# Editing a minibinder against a Corynebacterium protein

A histidine sits in a loop of our target, close to a serine, an isoleucine and a phenylalanine, in a site that also holds several acidic side chains. The target is a UDP-glucose/GDP-mannose dehydrogenase C-terminal domain-containing protein from Corynebacterium, and the binder is a helical, 71-residue minibinder.

Target sequence: MIEAARSVNDGKPKEVVERVIEALDTEATASILVLGITFKENVDDVRESPAVTVVSMLSRELPCSDILVVDPMASELPESLGGAVNVQFSQEIPHSLQIFDAVVGLVAHDAFSALEVSVFGEAAVIDTRNMF

Starting binder: SEFERLLAAFRAGKIEFRTKAEAAARERGPDAPENQAYVRLLRLFRKHRGRKTAPEGDLREMRRSLEILRQ

The two are predicted to dock like this:
């Protein structure tokens, strides 16, 4: 069994989702930024990524909210997320970072290293990797 | 109430408004009026989350910000 100790713990997706939902305080129509979807930092592999599980659960638990997944290393969302109509993907960090209700840091790619919490304005920040 | 109507209008157009804000920020920077209007709305609705009313000054800002995003 190979799981990168630094990336994602398989036992935690439900806890992350619960933290996000709690931070949104019952807001059903939130905009959520997710930073990273790959198996671990600085790779392009999404296979068996716990971050995919987090996004899938968020999409189902918050069907009226929209989720933007940003990952500079991945070329596309995995097929398992293809039916999630409220999930969008981009390889580029948005030019406006204060337009989200919540920001979820799932994979600490080097491309995110310059981001500080203050750039997200008043968004709730769920930082699973201490990347901010 | 007016607050509840403004919140409903914001929620109904939220994806469109956010898209406009990002496009404006991409073209003209984060100080673009559309981006600033959207950010103000997020702040104001979060400030009054769970309430049925808001102070008149905040209602005025909400109205003005929505007007910017609707043009």
């Amino acid at each position: 069994m190979i799981e990168a100790a630094r990336s994602v713990n398989d036992g935690k997706p439900k806890e992350v989702v619960e933290r996000v939902i709690e931070a949104l305080d019952t807001e059903a129509t939130a905009s959520i930024l997710v930073l990273g979807i790959t198996f671990k930092e600085n790779v392009d592999d999404v296979r068996e990524s716990p971050a995919v599980t987090v996004v899938s659960m968020l999409s189902r638990e918050l069907p009226c909210s929209d989720i933007l997944v940003v990952d500079p290393m991945a070329s596309e969302l995995p097929e398992s997320l293809g039916g999630a109509v409220n999930v969008q993907f981009s390889q580029e960090i948005p030019h406006s970072l204060q337009i989200f209700d919540a920001v979820v840091g799932l994979v600490a790619h080097d491309a995110f290293s310059a981001l500080e919490v203050s750039v997200f304005g008043e968004a709730a920040v769920i930082d699973t990797r201490n990347m901010f | 109430s007016e607050f509840e109507r403004l919140l409903a209008a914001f929620r109904a157009g939220k994806i469109e408004f956010r898209t406009k804000a990002e496009a404006a920020a991409r073209e003209r920077g984060p100080d673009a009026p559309e981006n600033q209007a959207y950010v103000r709305l997020l702040r104001l609705f979060r400030k009054h989350r769970g309430r049925k009313t808001a102070p008149e000054g905040d209602l005025r800002e909400m109205r003005r910000s929505l007007e910017i995003l609707r043009q």

All structures and binding outcomes here come from computation, not measurement. Each trial edits the current lead, the best design so far. Residues belong to the binder unless marked as the target's.

1. Q: What comes of Arg11 to Leu with Val39 to Ser? A: The pair is predicted to be very damaging. In helix 1, Arg11 salt-bridges target Glu27 and hydrogen-bonds to target Thr29, while Val39 in helix 2 rests on target Gln98. The variant has no reliable placement, perhaps through lost charge, lost packing or both.

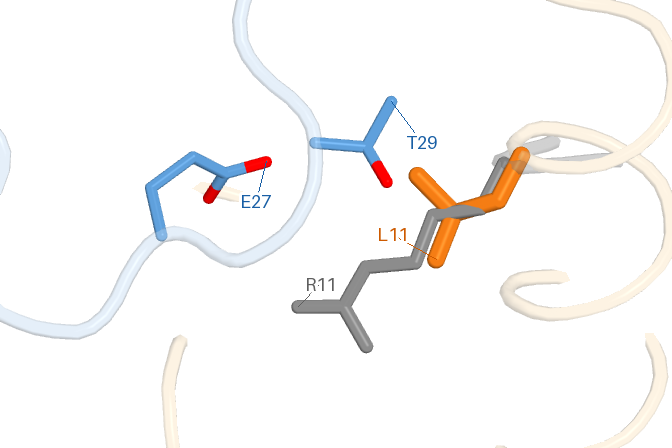
Arg11 to Leu beside target Glu27 and Thr29, with the old side chain gray, the new one orange and target residues blue. In every panel, a dashed line is a polar contact in that particular model; the discussion ignores those that don't recur across predictions.

2. Q: How about Glu16 to Thr with His48 to Asn? A: Together they are predicted to be helpful, and both enter the current lead. Neither position, in helices 1 and 2 respectively, steadily touches the target before or after. Arg46 gains packing against target Glu122, suggesting an indirect effect.

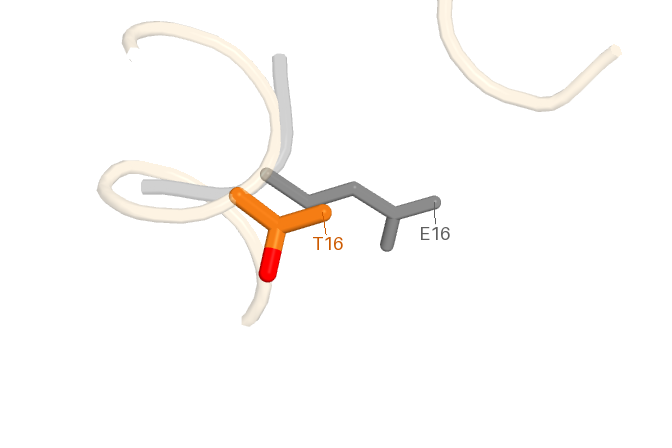
Glu16 to Thr, with no target residue near enough to draw.

3. Q: What does Arg18 to Tyr do? A: It is predicted to be severely harmful. From helix 1, Arg18 salt-bridges target Asp66 and lies against target Ile99. With tyrosine, no convincing complex forms, probably because a rigid, neutral ring cannot replace a flexible chain with a charged tip.

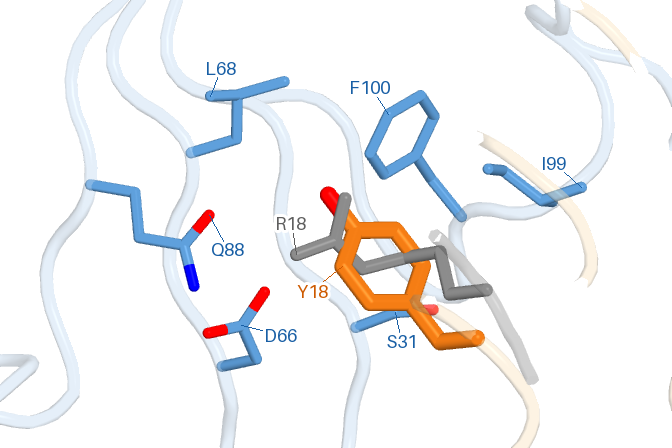
Arg18 to Tyr near target Ser31, Asp66, Ile99 and Phe100.

4. Q: And Tyr38 to Phe with Arg51 to Glu? A: These are predicted to be harmless, but bring no gain and are not kept. Either ring at position 38 in helix 2 meets target Ile99, so the hydroxyl looks dispensable. Loop position 51 makes no lasting contact with either charge.

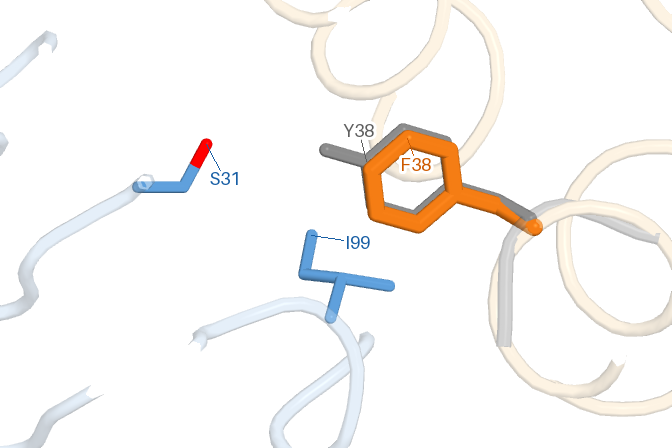
Tyr38 to Phe beside target Ser31 and Ile99.

5. Q: What follows from Pro30 to Leu? A: This loop edit is predicted to be advantageous and joins the current lead. Proline had no steady contact, whereas leucine reaches target Ser96. That packing seems to outweigh Ala25 losing touch with target His95 and Ser96.

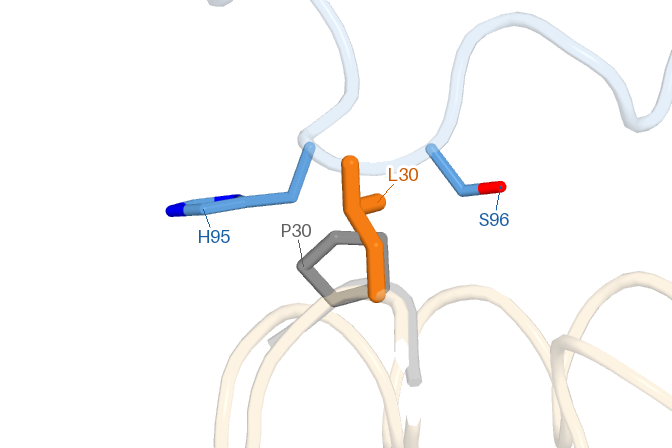
Pro30 to Leu beside target His95 and Ser96.

6. Q: How do Ile15 to Ser and Arg49 to Lys fare? A: They are predicted to be tolerated, leaving the current lead unchanged. In helix 1, serine touches target Asp66 as isoleucine did. At loop position 49, lysine keeps the positive charge, preserving the packing and salt bridge with target Asp25.

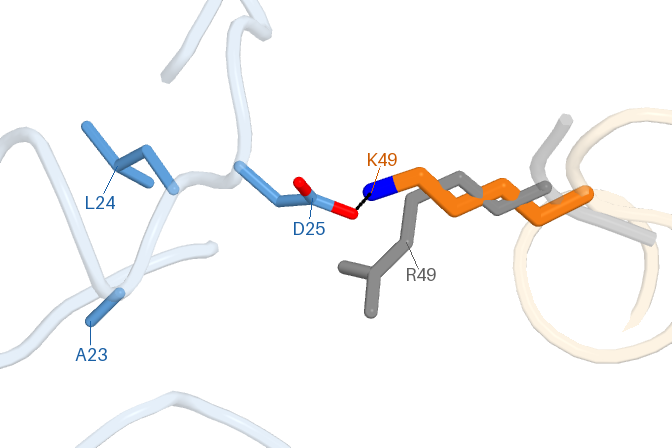
Arg49 to Lys near target Ala23, Leu24 and Asp25.

7. Q: What if Ala21 to Lys accompanies Arg49 to Lys? A: The combination is predicted to be highly damaging. Ala21 in helix 1 grazes target Ile99 and Arg49 pairs with target Asp25, but the variant cannot be placed reliably. Since Lys49 is tolerated in trial 6, suspicion falls on Lys21, whose length and charge may not suit this nonpolar spot.

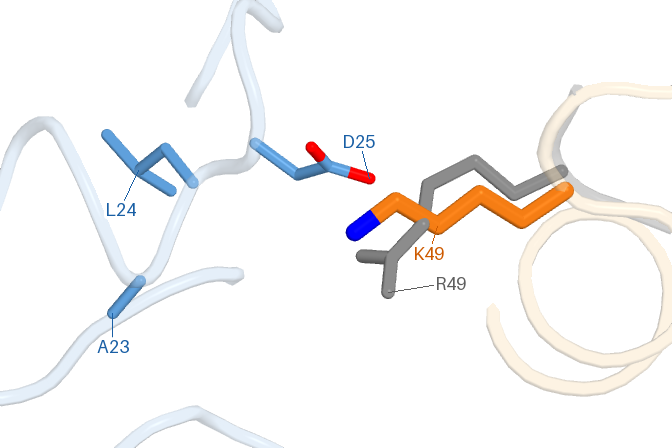
Arg49 to Lys near target Ala23, Leu24 and Asp25, with the variant overlaid on the earlier design's pose.

8. Q: What about Arg18 to Lys with Glu22 to Lys? A: These helix 1 edits are predicted to be very harmful. Arg18 engages target Ser31, Asp66, Ile99 and Phe100. Glu22 lies against target Pro94 and His95 and hydrogen-bonds to the target backbone at His95 and Ser96. No dependable binding arrangement remains. Lysine lacks both arginine's broad tip and glutamate's hydrogen-bond acceptors, so either edit could be responsible.

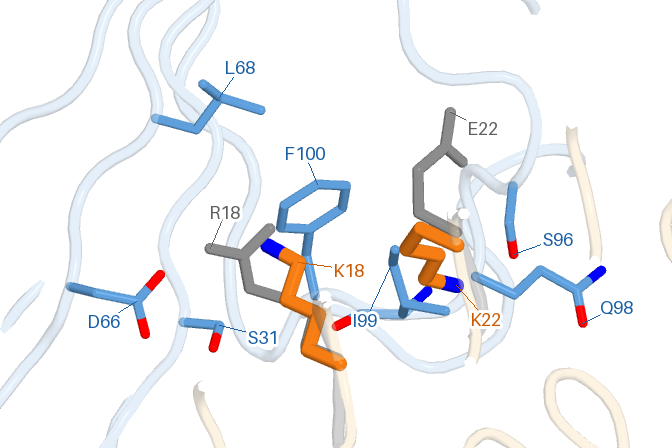
Arg18 to Lys and Glu22 to Lys, overlaid on the earlier design's pose, near target Ser31, Asp66, Ser96 and Ile99.

9. Q: Where do Leu30 to Asn and Asn35 to Leu take the design? A: The exchange is predicted to be strongly damaging. Loop position 30 gives up packing on target Ser96 and only brushes target Gln98. In helix 2, Leu35 touches target Ser96 but cannot make asparagine's hydrogen bond. A new hydrogen bond from Arg46 to the backbone of target Glu122 apparently fails to compensate.

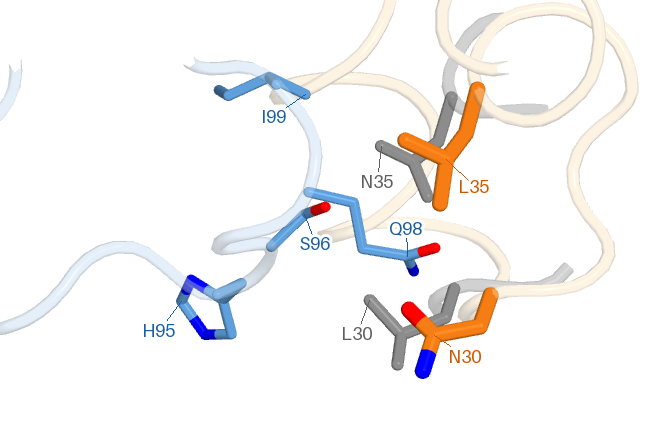
Asn35 to Leu and Leu30 to Asn around target His95, Ser96, Gln98 and Ile99.

10. Q: What does Ile15 to Ser do alone? A: It is predicted to be harmless, and the current lead stands. Both side chains touch target Asp66, suggesting that this contact needs little hydrophobic bulk.

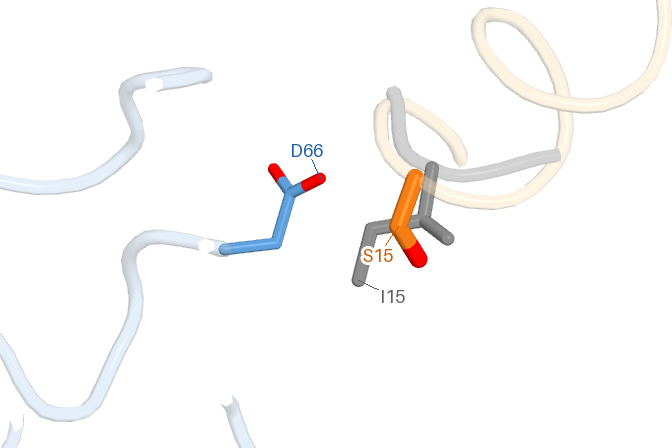
Ile15 to Ser beside target Asp66.

11. Q: How do Arg11 to Ser and Arg18 to Glu play out? A: They are predicted to be severely damaging. The arginines salt-bridge target Glu27 and Asp66 respectively, and without them the binder's placement is uncertain. Glu18 may also repel target Asp66, though the edits' effects cannot be separated.

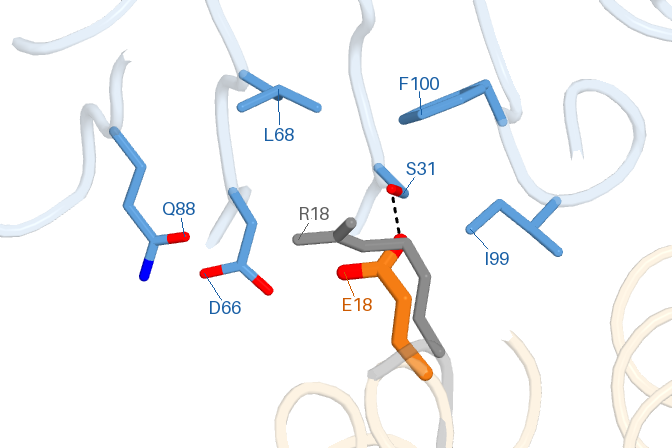
Arg18 to Glu near target Ser31, Asp66, Ile99 and Phe100.

12. Q: What happens with Thr16 to Glu? A: Restoring the starting residue is predicted to be harmful, so threonine stays. Neither residue holds a target contact, so contacts do not explain the result. It does suggest that Thr16 contributes to the gain in trial 2.

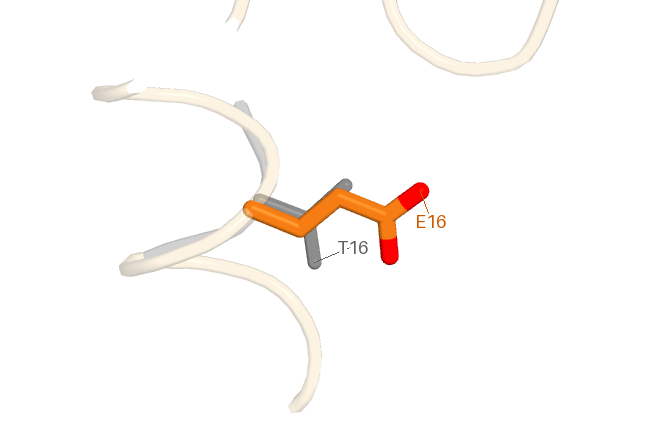
Thr16 to Glu, with no target residue within drawing range.

13. Q: And Ala21 to Leu with Arg26 to Leu? A: This helix 1 pair is predicted to be highly harmful. Leu21 packs against target Ile99, which alanine only grazed, and its backbone hydrogen-bonds to target Ser96. Position 26 still touches target His95. However, Lys14 loses its packing on target Thr29, Arg18 its hydrogen bond to target Ser31, and Leu30 its contact with target Ser96. Bulk at position 21 may shift the interface, consistent with trial 7, though Leu26 could share the blame.

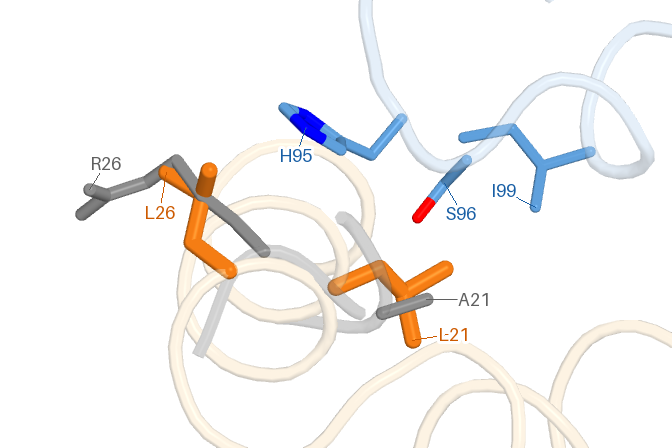
Ala21 to Leu and Arg26 to Leu near target His95, Ser96 and Ile99.

14. Q: What results from Phe3 to Arg with Asn35 to Tyr? A: The edits are predicted to be very damaging. Phe3 in helix 1 has no steady target contact, while Asn35 hydrogen-bonds to target Ser96. The variant yields no trustworthy complex. Tyrosine may be too large to keep that bond, or losing Phe3 may unsettle the binder's fold.

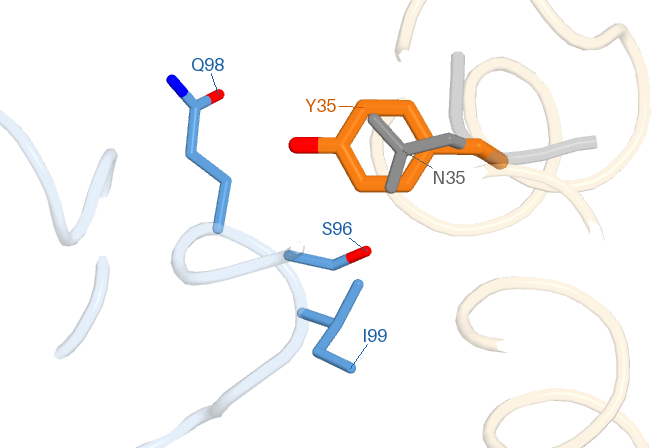
Asn35 to Tyr near target Ser96, Gln98 and Ile99.

15. Q: What if Ile15 to Ser comes with Thr19 to Leu? A: This pairing is predicted to be helpful, and both edits are carried forward. Position 15 still touches target Asp66, while position 19, also in helix 1, has no lasting contact either way. Ser15 alone is neutral in trial 10, which points to Leu19, although the contacts offer no reason.

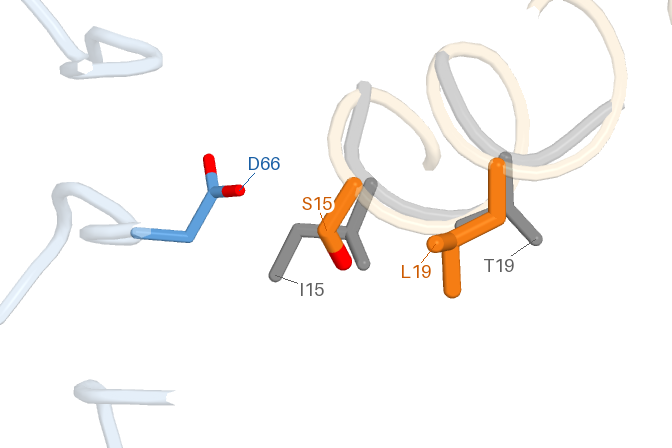
Ile15 to Ser and Thr19 to Leu, shown with target Asp66.

16. Q: How does Glu67 to Ala fare? A: It is predicted to be tolerated, without displacing the current lead. Neither side chain at this helix 3 position steadily meets the target, which probably explains why little changes.

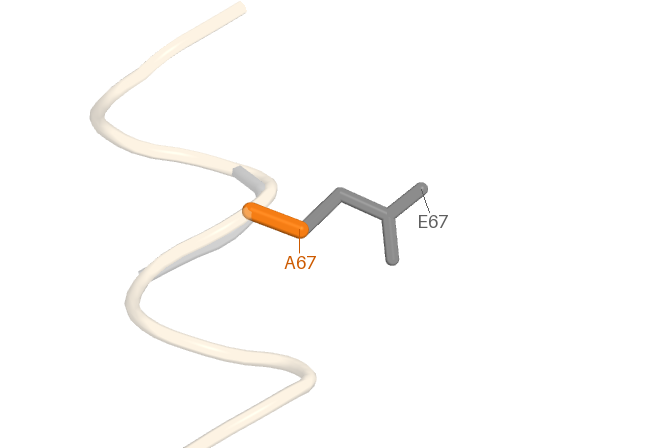
Glu67 to Ala, with no target residue close enough to show.

The best design overall comes from trial 15: SEFERLLAAFRAGKSTFRLKAEAAARERGLDAPENQAYVRLLRLFRKNRGRKTAPEGDLREMRRSLEILRQ

It carries Ile15 to Ser, Glu16 to Thr, Thr19 to Leu, Pro30 to Leu and His48 to Asn. Together these are predicted to be strongly advantageous over the start, and the interface is modelled with confidence.

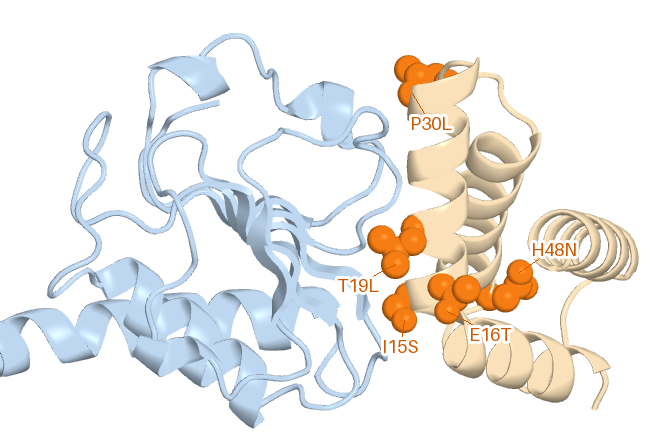
The final complex, with the target pale blue, the binder pale orange and side chains that differ from the start as orange spheres.

So what does this target want? The predictions favor arginine at position 18, pairing with target Asp66, hydrogen-bonding to target Ser31 and lying against target Ile99 and Phe100. Along the target's histidine loop, they favor Glu22 for backbone hydrogen bonds, with Asn35 bonding to target Ser96 and Leu30 packing against it. Leu42 and an aromatic ring at position 38 cover target Ile99, while Val39 meets target Gln98.

Around that center, the favored design answers the target's acids with positive charges: Lys14 for target Asp101, Arg26 for target Glu92, Arg46 for target Glu122, and arginine or lysine at position 49 for target Asp25. Position 15 can be small, and Thr16 and Leu19 appear useful without steady contacts. The predictions argue against replacing Arg18 and, less certainly because those edits come in pairs, against enlarging Ala21, reversing the charge of Glu22 or giving up Arg11 or Asn35.